# Mutating a nanobody against a streptococcal PF06279 protein

The surface covered by the starting nanobody combined a loop rich in aromatic and acidic side chains with nearby stretches of helix and strand. It belonged to a PF06279 family protein from Streptococcus, and the sequence here may be just one domain.

Target: MYQVIRMYGDLEPWWFLDDWKDDIVKVSSFENYYEALRYYKKEWLSLYKCYPQYDSRSRIMTAFWNQKDQRWCEECGDFLQQYDSIALLKNWRNIPKKWYRPGYSRRYDKTCTHPKRHKIRRKLQD

Starting nanobody: QVQLQESGGGLVQAGGSLRLSCAASGSTIRPSITGWYRQAPGKQREFVAISYASRTRYAGSVKGRFTISRDNAKNTVYLQMNSLEPEDTAVYYCNVNERGVDYWGQGTQVTVSA

The two are predicted to dock like this:
């Protein structure tokens, strides 16, 4: 069973702090890995259109953000960067390391124009 | 640039307690992920605990026995270690991850005798 999850909060999706599921805003479940990956790519492209920055990881997880989207943290005495994230999980855990896609490892910043949808789709598939 | 100094290690009998401290200088730690890792002889460095803001994660082998905490005024992270076992014997390292960059302390030895 595979999950494609959407998350929003103070942290990127790969840290898995004990309360990490509190950041989940949407869960989509799949029996078929290909169906899950196709859905991940579709949602990924939608997020890509909305954010100037992202960090994509080979484990098929991406954090998207805008530097202006920050939350005051009273106990920190500082602002925390907010992330809109998507992750593909197998049984609520990382996919096996053998399935990692090195070509998915990429960071992007806002000094570049937002890539066209078809360009980013090809980047993810590579 | 963040510099980290661990202290509080030592020799303790099984069942005992120690409190490790990690003082940070050169930057504040409160907007960064902070944590503790350990390395036993002949083994790879392993995760012990991390915290960010009020949120935490512990390795399964230490959960319920170890507590990570911080004092923002002193820019210091702590690891309270209770019910220590000989298997906890290792060099303990403080870590700060700031925007993807890891900073490490020099380590402090913890030895738990039977």

All structures and binding outcomes were computed, and none was tested by experiment. Numbering runs sequentially along each chain, without an antibody scheme. Each mutant was made from, and compared with, the best design so far, called the parent.

## Tyr52→Leu, Arg57→Leu, Asn97→Asp

The computed result for these mutations was much weaker binding, with no reliable pose. In the parent, Tyr52 of CDR2 had rested on the target's Asp10, Leu11 and Leu80, and Asn97 of CDR3 on its Trp15. The binder's Arg57 had hydrogen-bonded to the Trp15 backbone, something a leucine side chain cannot do, but no single mutation could be blamed.

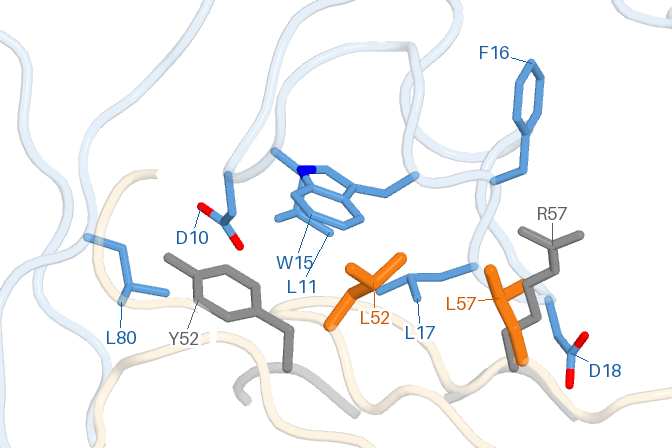
Tyr52→Leu and Arg57→Leu laid onto the parent's pose, with old side chains gray, new ones orange and target residues, including Leu11, Trp15 and Leu17, blue. Only one of the repeated predictions is pictured each time, with dashes for its possible hydrogen bonds; the discussion ignores those that don't recur across predictions.

## Ile33→Lys, Arg55→Asn, Arg57→Asn

With these mutations, the modelled association seemed to deteriorate sharply, and no convincing pose emerged. Ile33 of CDR1 had touched the target's Leu11 and Trp15, greasy neighbours for a lysine. The binder also gave up Arg57 and Arg55, the latter a salt-bridge partner of target Asp19 and Asp23. Any of these changes could have mattered.

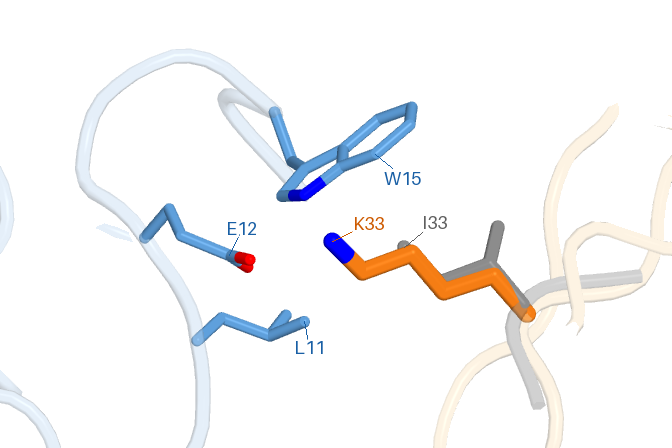
Ile33→Lys laid onto the parent's pose, beside target Leu11, Glu12 and Trp15.

## Tyr52→Gly, Ser54→Pro, Tyr58→Phe

I'd call this mutant a heavy loser for predicted binding, and its placement was uncertain. Glycine removed the ring at 52, and proline removed the hydroxyl of Ser54, which had hydrogen-bonded to target Glu75. Both could also have reshaped CDR2. Tyr58 had only grazed target Asp18.

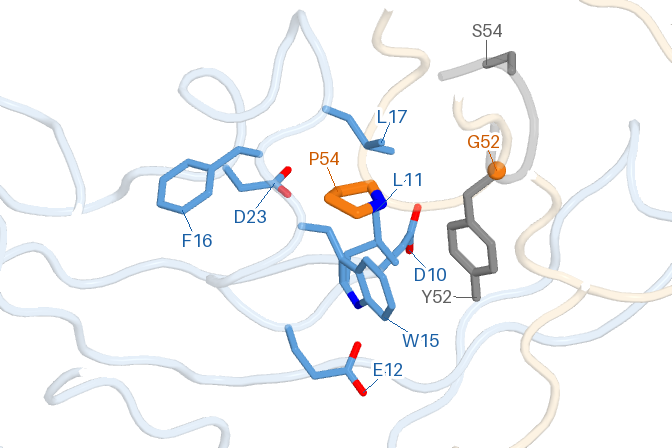
Ser54→Pro and Tyr52→Gly laid onto the parent's pose, near target Asp10, Leu11 and Leu17.

## Ile33→Val, Gly100→Arg

For this mutant, the predicted strength of binding grew. Gly100 in CDR3 had made no lasting contact, whereas arginine reached the target's Asp55 and Trp65 and formed a salt bridge with Asp109, despite lying against the like-charged Arg107. Val33 kept target Trp15 but let go of Leu11. Backbone hydrogen bonds to target Asp10 and Gly77 appeared elsewhere, while the Ser54 bond disappeared. The arginine's reach was the likelier benefit, and both mutations were carried forward.

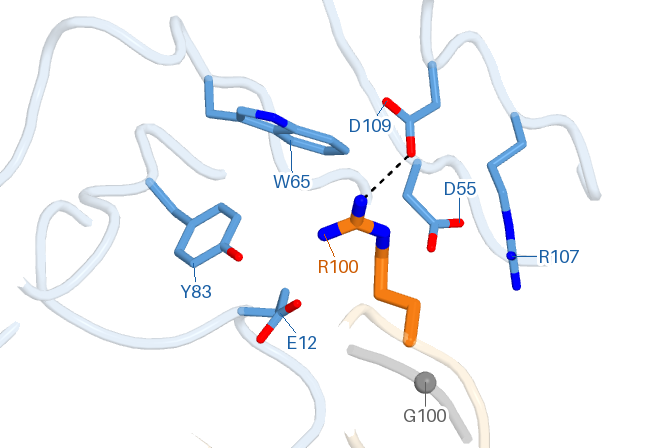
Gly100→Arg among target Asp55, Trp65, Arg107 and Asp109.

## Pro31→Lys, Tyr52→Phe

This pair appeared beneficial to modelled binding and was kept. Pro31 had only brushed target Asp78; lysine formed a salt bridge with it and hydrogen-bonded to the Phe79 backbone. Phe52 preserved the ring's packing but lost the hydrogen bond to target Asp10, and the binder's Arg30 lost its bonds to the target backbone. The lysine's new contacts plausibly outweighed those losses.

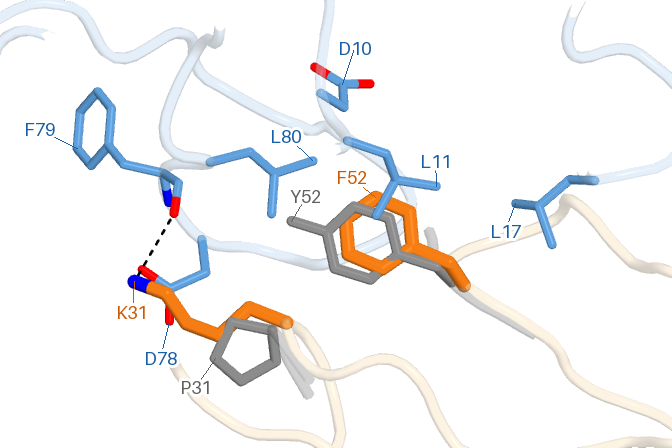
Tyr52→Phe and Pro31→Lys with target Asp10, Leu11, Asp78, Phe79 and Leu80.

## Val33→Ile, Phe52→Lys

Computed binding was essentially unaltered, so the parent stayed. Ile33 touched target Trp15 as valine had. Lys52 traded the ring's packing for a hydrogen bond to the target's Asp10 backbone, while the binder's Arg55 gained a salt bridge with Asp10 and contact with Leu11. These gains may have offset the missing ring.

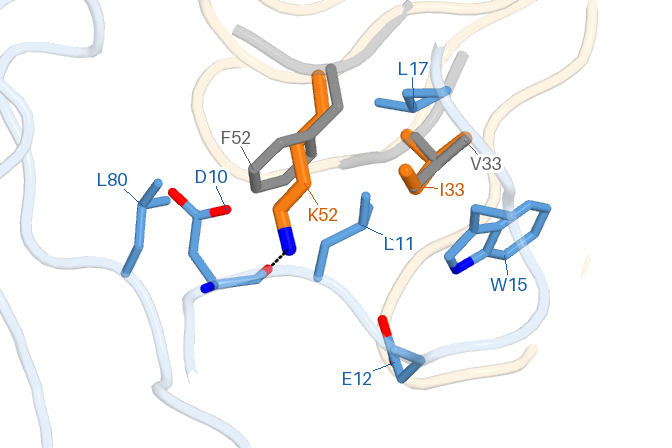
Phe52→Lys and Val33→Ile near target Asp10, Leu11 and Trp15.

## Arg30→Tyr, Val33→Thr, Arg55→Leu

With these mutations, the predicted association seemed to deteriorate badly, leaving no dependable pose. The binder's Arg30 had paired with target Asp78, and its Arg55 with Asp19 and Asp23; neither replacement carried a charge. Threonine also made the side chain facing target Trp15 more polar.

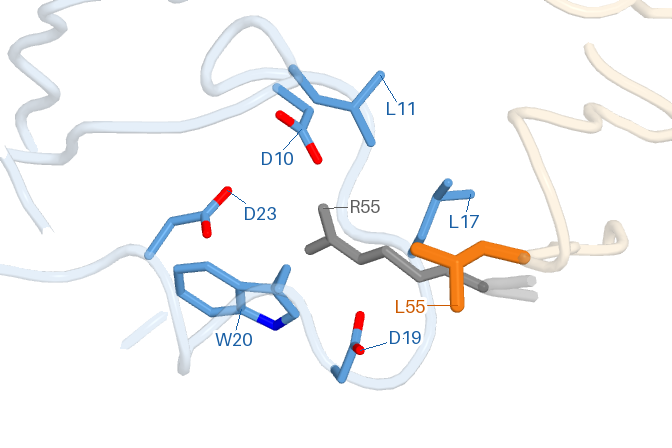
Arg55→Leu beside target Leu17, Asp19 and Asp23.

## Ile50→Leu, Ser54→Asp

I'd call this pair neutral for predicted binding, and it was not kept. Leu50 in CDR2 retained target Leu17 and added Trp15. Asp54 put a negative charge near target Glu75, which serine had scarcely reached. A small gain and a small repulsion may have cancelled, or neither mattered.

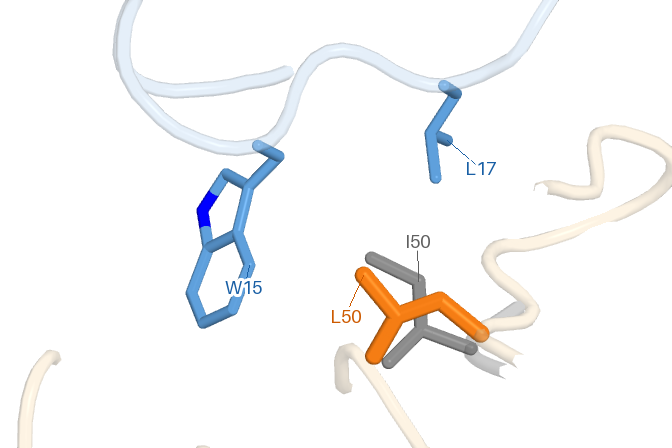
Ile50→Leu against target Trp15 and Leu17.

## Val33→Ile, Ile50→Met, Ala53→Pro

For this mutant, the computed strength of binding shrank. Yet each new side chain touched more of the target: Ile33 added Leu11, Met50 added Trp15, and Pro53 added Cys73 and Cys76. The binder's Arg100 did slip off target Asp55, and proline may have strained CDR2, but the contacts gave no clear explanation.

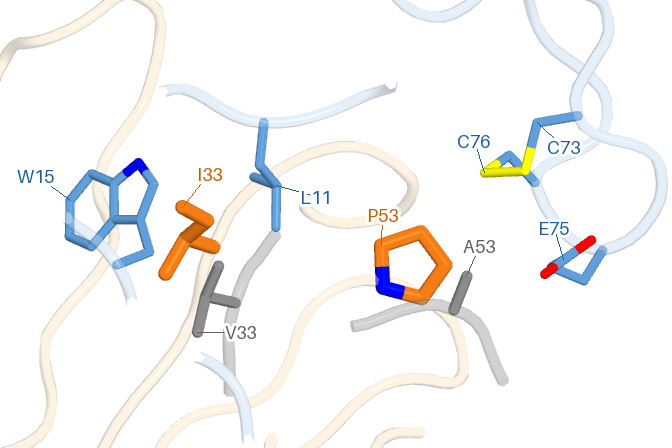
Ala53→Pro and Val33→Ile with target Leu11, Trp15, Cys73, Glu75 and Cys76.

## Arg30→Ile

Arg30→Ile appeared inconsequential for predicted binding and was set aside. This CDR1 position exchanged a salt bridge with target Asp78 for packing against Cys76. The bridge was perhaps dispensable because the binder's Lys31 already engaged the same aspartate.

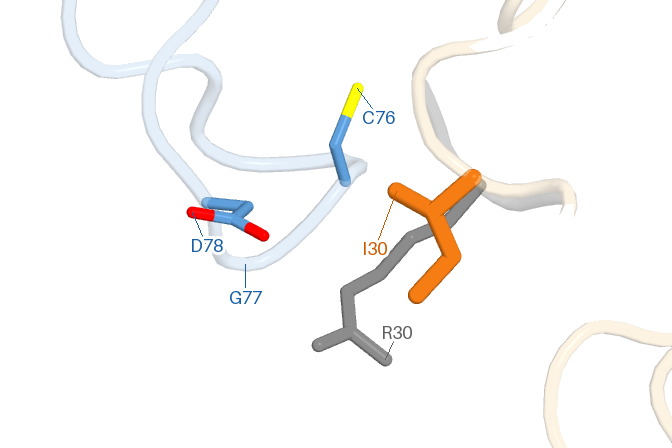
Arg30→Ile near target Cys76, Gly77 and Asp78.

## Arg57→Glu

Computed for Arg57→Glu alone, binding was far weaker. The binder's arginine had hydrogen-bonded to the target's Trp15 backbone and lain across Phe16 and Leu17. Glutamate kept only Leu17, and the pose shifted. It could not donate that hydrogen bond, and it brought negative charge to an acidic loop. The missing donor and shorter reach may also have hurt the earlier Leu57 and Asn57 mutants.

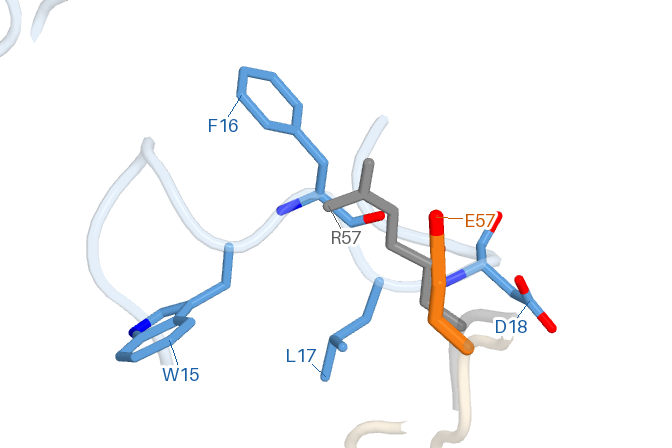
Arg57→Glu beside target Trp15, Phe16, Leu17 and Asp18.

## Arg30→Leu, Arg55→Val, Arg100→Asp

With this set, the modelled association seemed to fall apart, and no trustworthy pose remained. Three binder arginines, each in a salt bridge, vanished together. Position 30 had already tolerated isoleucine, so suspicion fell on the other two. Val55 could not pair with target Asp19 or Asp23, and Asp100 would have faced the target's Asp55 with a like charge.

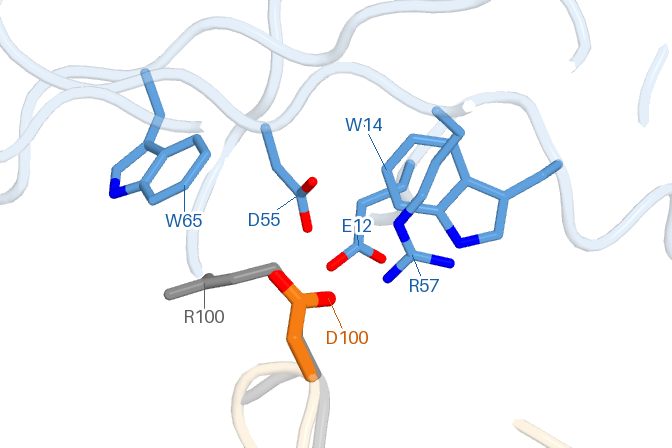
Arg100→Asp laid onto the parent's pose, near target Glu12, Asp55 and Trp65.

## Arg55→Ile

I'd call Arg55→Ile a severe loser for predicted binding. Isoleucine still lay against target Leu17 and Asp19, but the salt bridges to Asp19 and Asp23 were gone, as was the bond from binder Lys31 to the target's Phe79 backbone. Packing apparently could not replace charge here, which also fitted the mutants carrying Asn55, Leu55 and Val55.

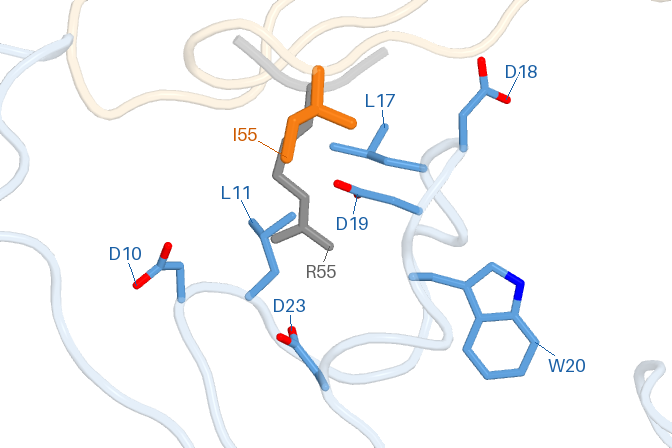
Arg55→Ile beside target Leu17, Asp19 and Asp23.

## Arg99→Asn

For Arg99→Asn, the predicted strength of binding grew, and this mutant became the parent. Neither side chain at this CDR3 position touched the target consistently, so contacts did not explain the gain. An effect on loop shape was one possibility.

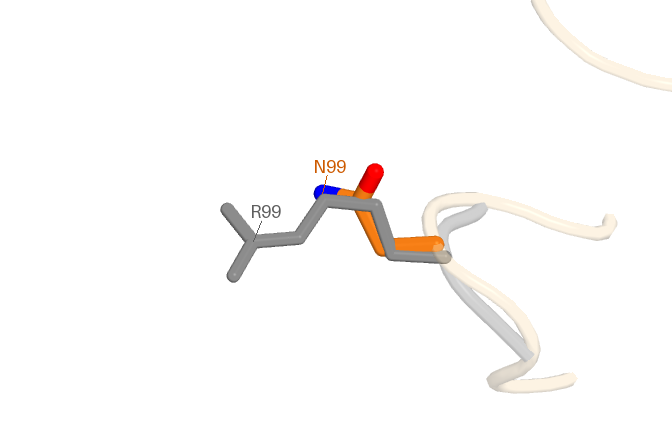
Arg99→Asn, with no target residue close enough to draw.

## Ser32→Asp, Ala53→Leu, Ser54→Lys

These mutations appeared beneficial to computed binding, and all were kept. Leu53 extended alanine's contact with target Glu75 to Cys73. Lys54, like serine, only skimmed Glu75, though its charge suited that neighbour, and position 32 stayed out of contact. The binder's Arg30 settled against target Cys76, and Lys31 took over target Leu80 from Phe52. Closer packing may have helped, but no mutation was isolated.

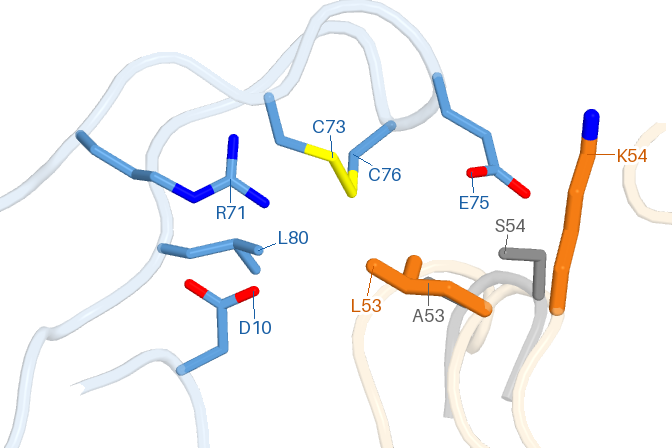
Ala53→Leu and Ser54→Lys near target Cys73, Glu75 and Cys76.

## Arg30→Ile, Thr34→Ala

Computed binding was about the same for this pair, and the parent stood. Ile30 kept arginine's packing on target Cys76 and lost the hydrogen bond to its backbone, apparently at little cost. Binder position 34 made no persistent contact either way.

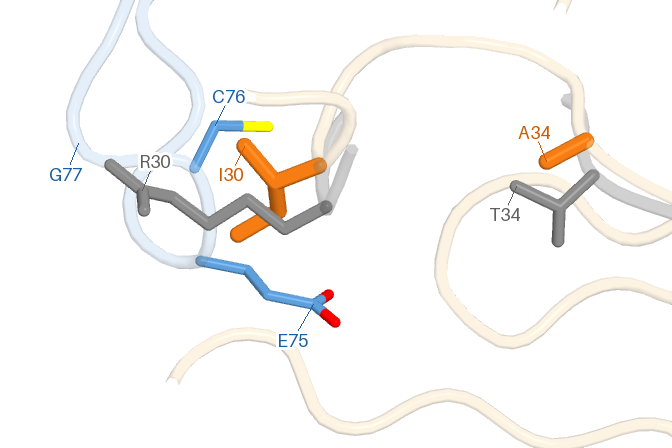
Arg30→Ile and Thr34→Ala, with target Glu75, Cys76 and Gly77.

## Arg30→Ile, Glu98→Arg

With this pair, the predicted association seemed to improve, and both were carried forward. Ile30 again rested on target Cys76. Since it had been neutral before, Arg98 in CDR3 was the likelier cause, although position 98 never held a steady contact. The charge reversal may have suited the acidic surface or repositioned the loop: binder Arg100 gained target Glu12 and Trp14, and Phe52 regained target Leu80.

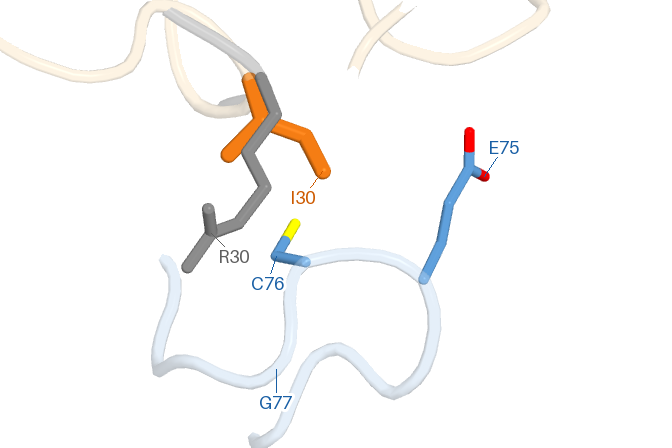
Arg30→Ile beside target Glu75, Cys76 and Gly77.

## Thr56→Ile, Asn97→Asp

I'd call these mutations neutral for modelled binding, and neither was retained. Binder position 56 hydrogen-bonded to target Asp18 backbone to backbone, so the bond survived the swap. Asp97 stayed on target Trp15 and added a salt bridge with Lys123, without evident benefit.

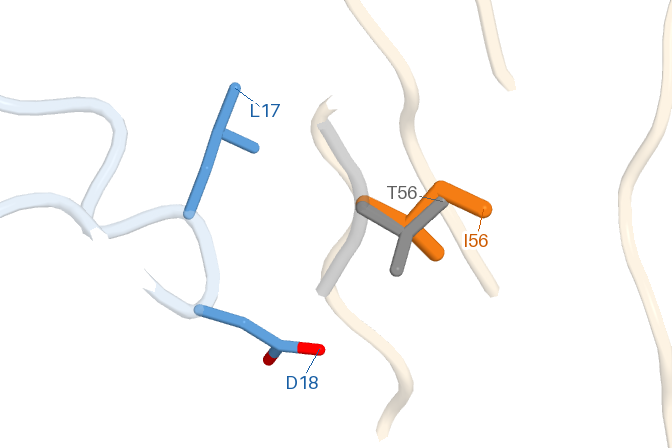
Thr56→Ile alongside target Leu17 and Asp18.

## Thr28→Ser, Thr34→Val

For this mutant, the predicted strength of binding persisted, and the parent was unchanged. Both were modest changes at CDR1 positions that made no regular contact before or after.

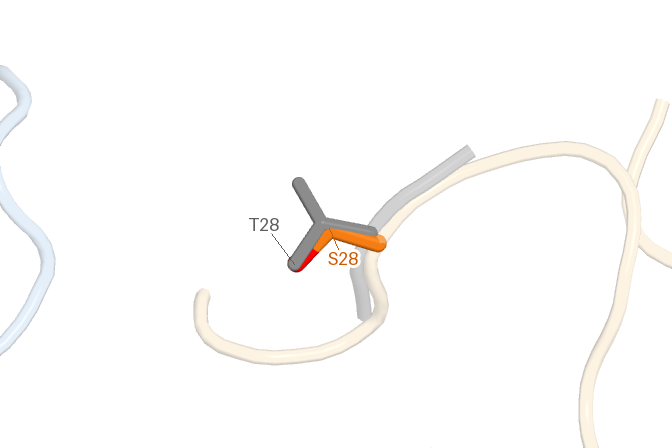
Thr28→Ser, with no target residue near enough to show.

## What the target wants from a binder

The best design was the mutant that added Arg30→Ile and Glu98→Arg, with a confidently modelled interface and far better predicted binding than the start.

Final nanobody: QVQLQESGGGLVQAGGSLRLSCAASGSTIIKDVTGWYRQAPGKQREFVAISFLKRTRYAGSVKGRFTISRDNAKNTVYLQMNSLEPEDTAVYYCNVNRNRVDYWGQGTQVTVSA

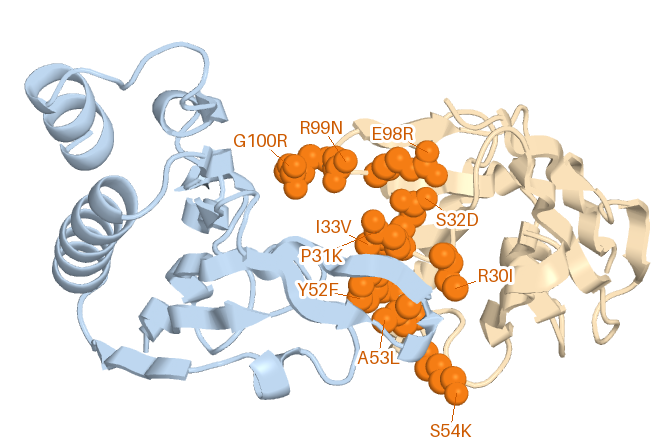
The final complex, with the target pale blue, the binder pale orange and side chains that differ from the start as orange spheres.

Above all, the predictions favored two binder arginines in CDR2: Arg55, pairing with target Asp19 and Asp23, and Arg57, bonding to the target's Trp15 backbone. Long cationic side chains also arrived with gains at binder positions 31 and 100, though neither was tested alone. Lys31 met target Asp78, and Arg100 ended up paired with target Glu12 among Trp14, Trp65 and Tyr83.

Between these charges, the models favored aliphatic residues at binder positions 33 and 50 against target Trp15 and Leu17. Phe52 covered target Leu11 and Leu80, though lysine was tolerated, and Leu53 lay on target Cys73 and Glu75. Binder positions 30, 54 and 56 were more permissive, while Asn99 and probably Arg98 helped without direct contact.

The predictions argued against replacing the binder's Arg55 or Arg57, and more tentatively against an acid at 100 or proline in CDR2. Extra contacts alone did not guarantee better predicted binding.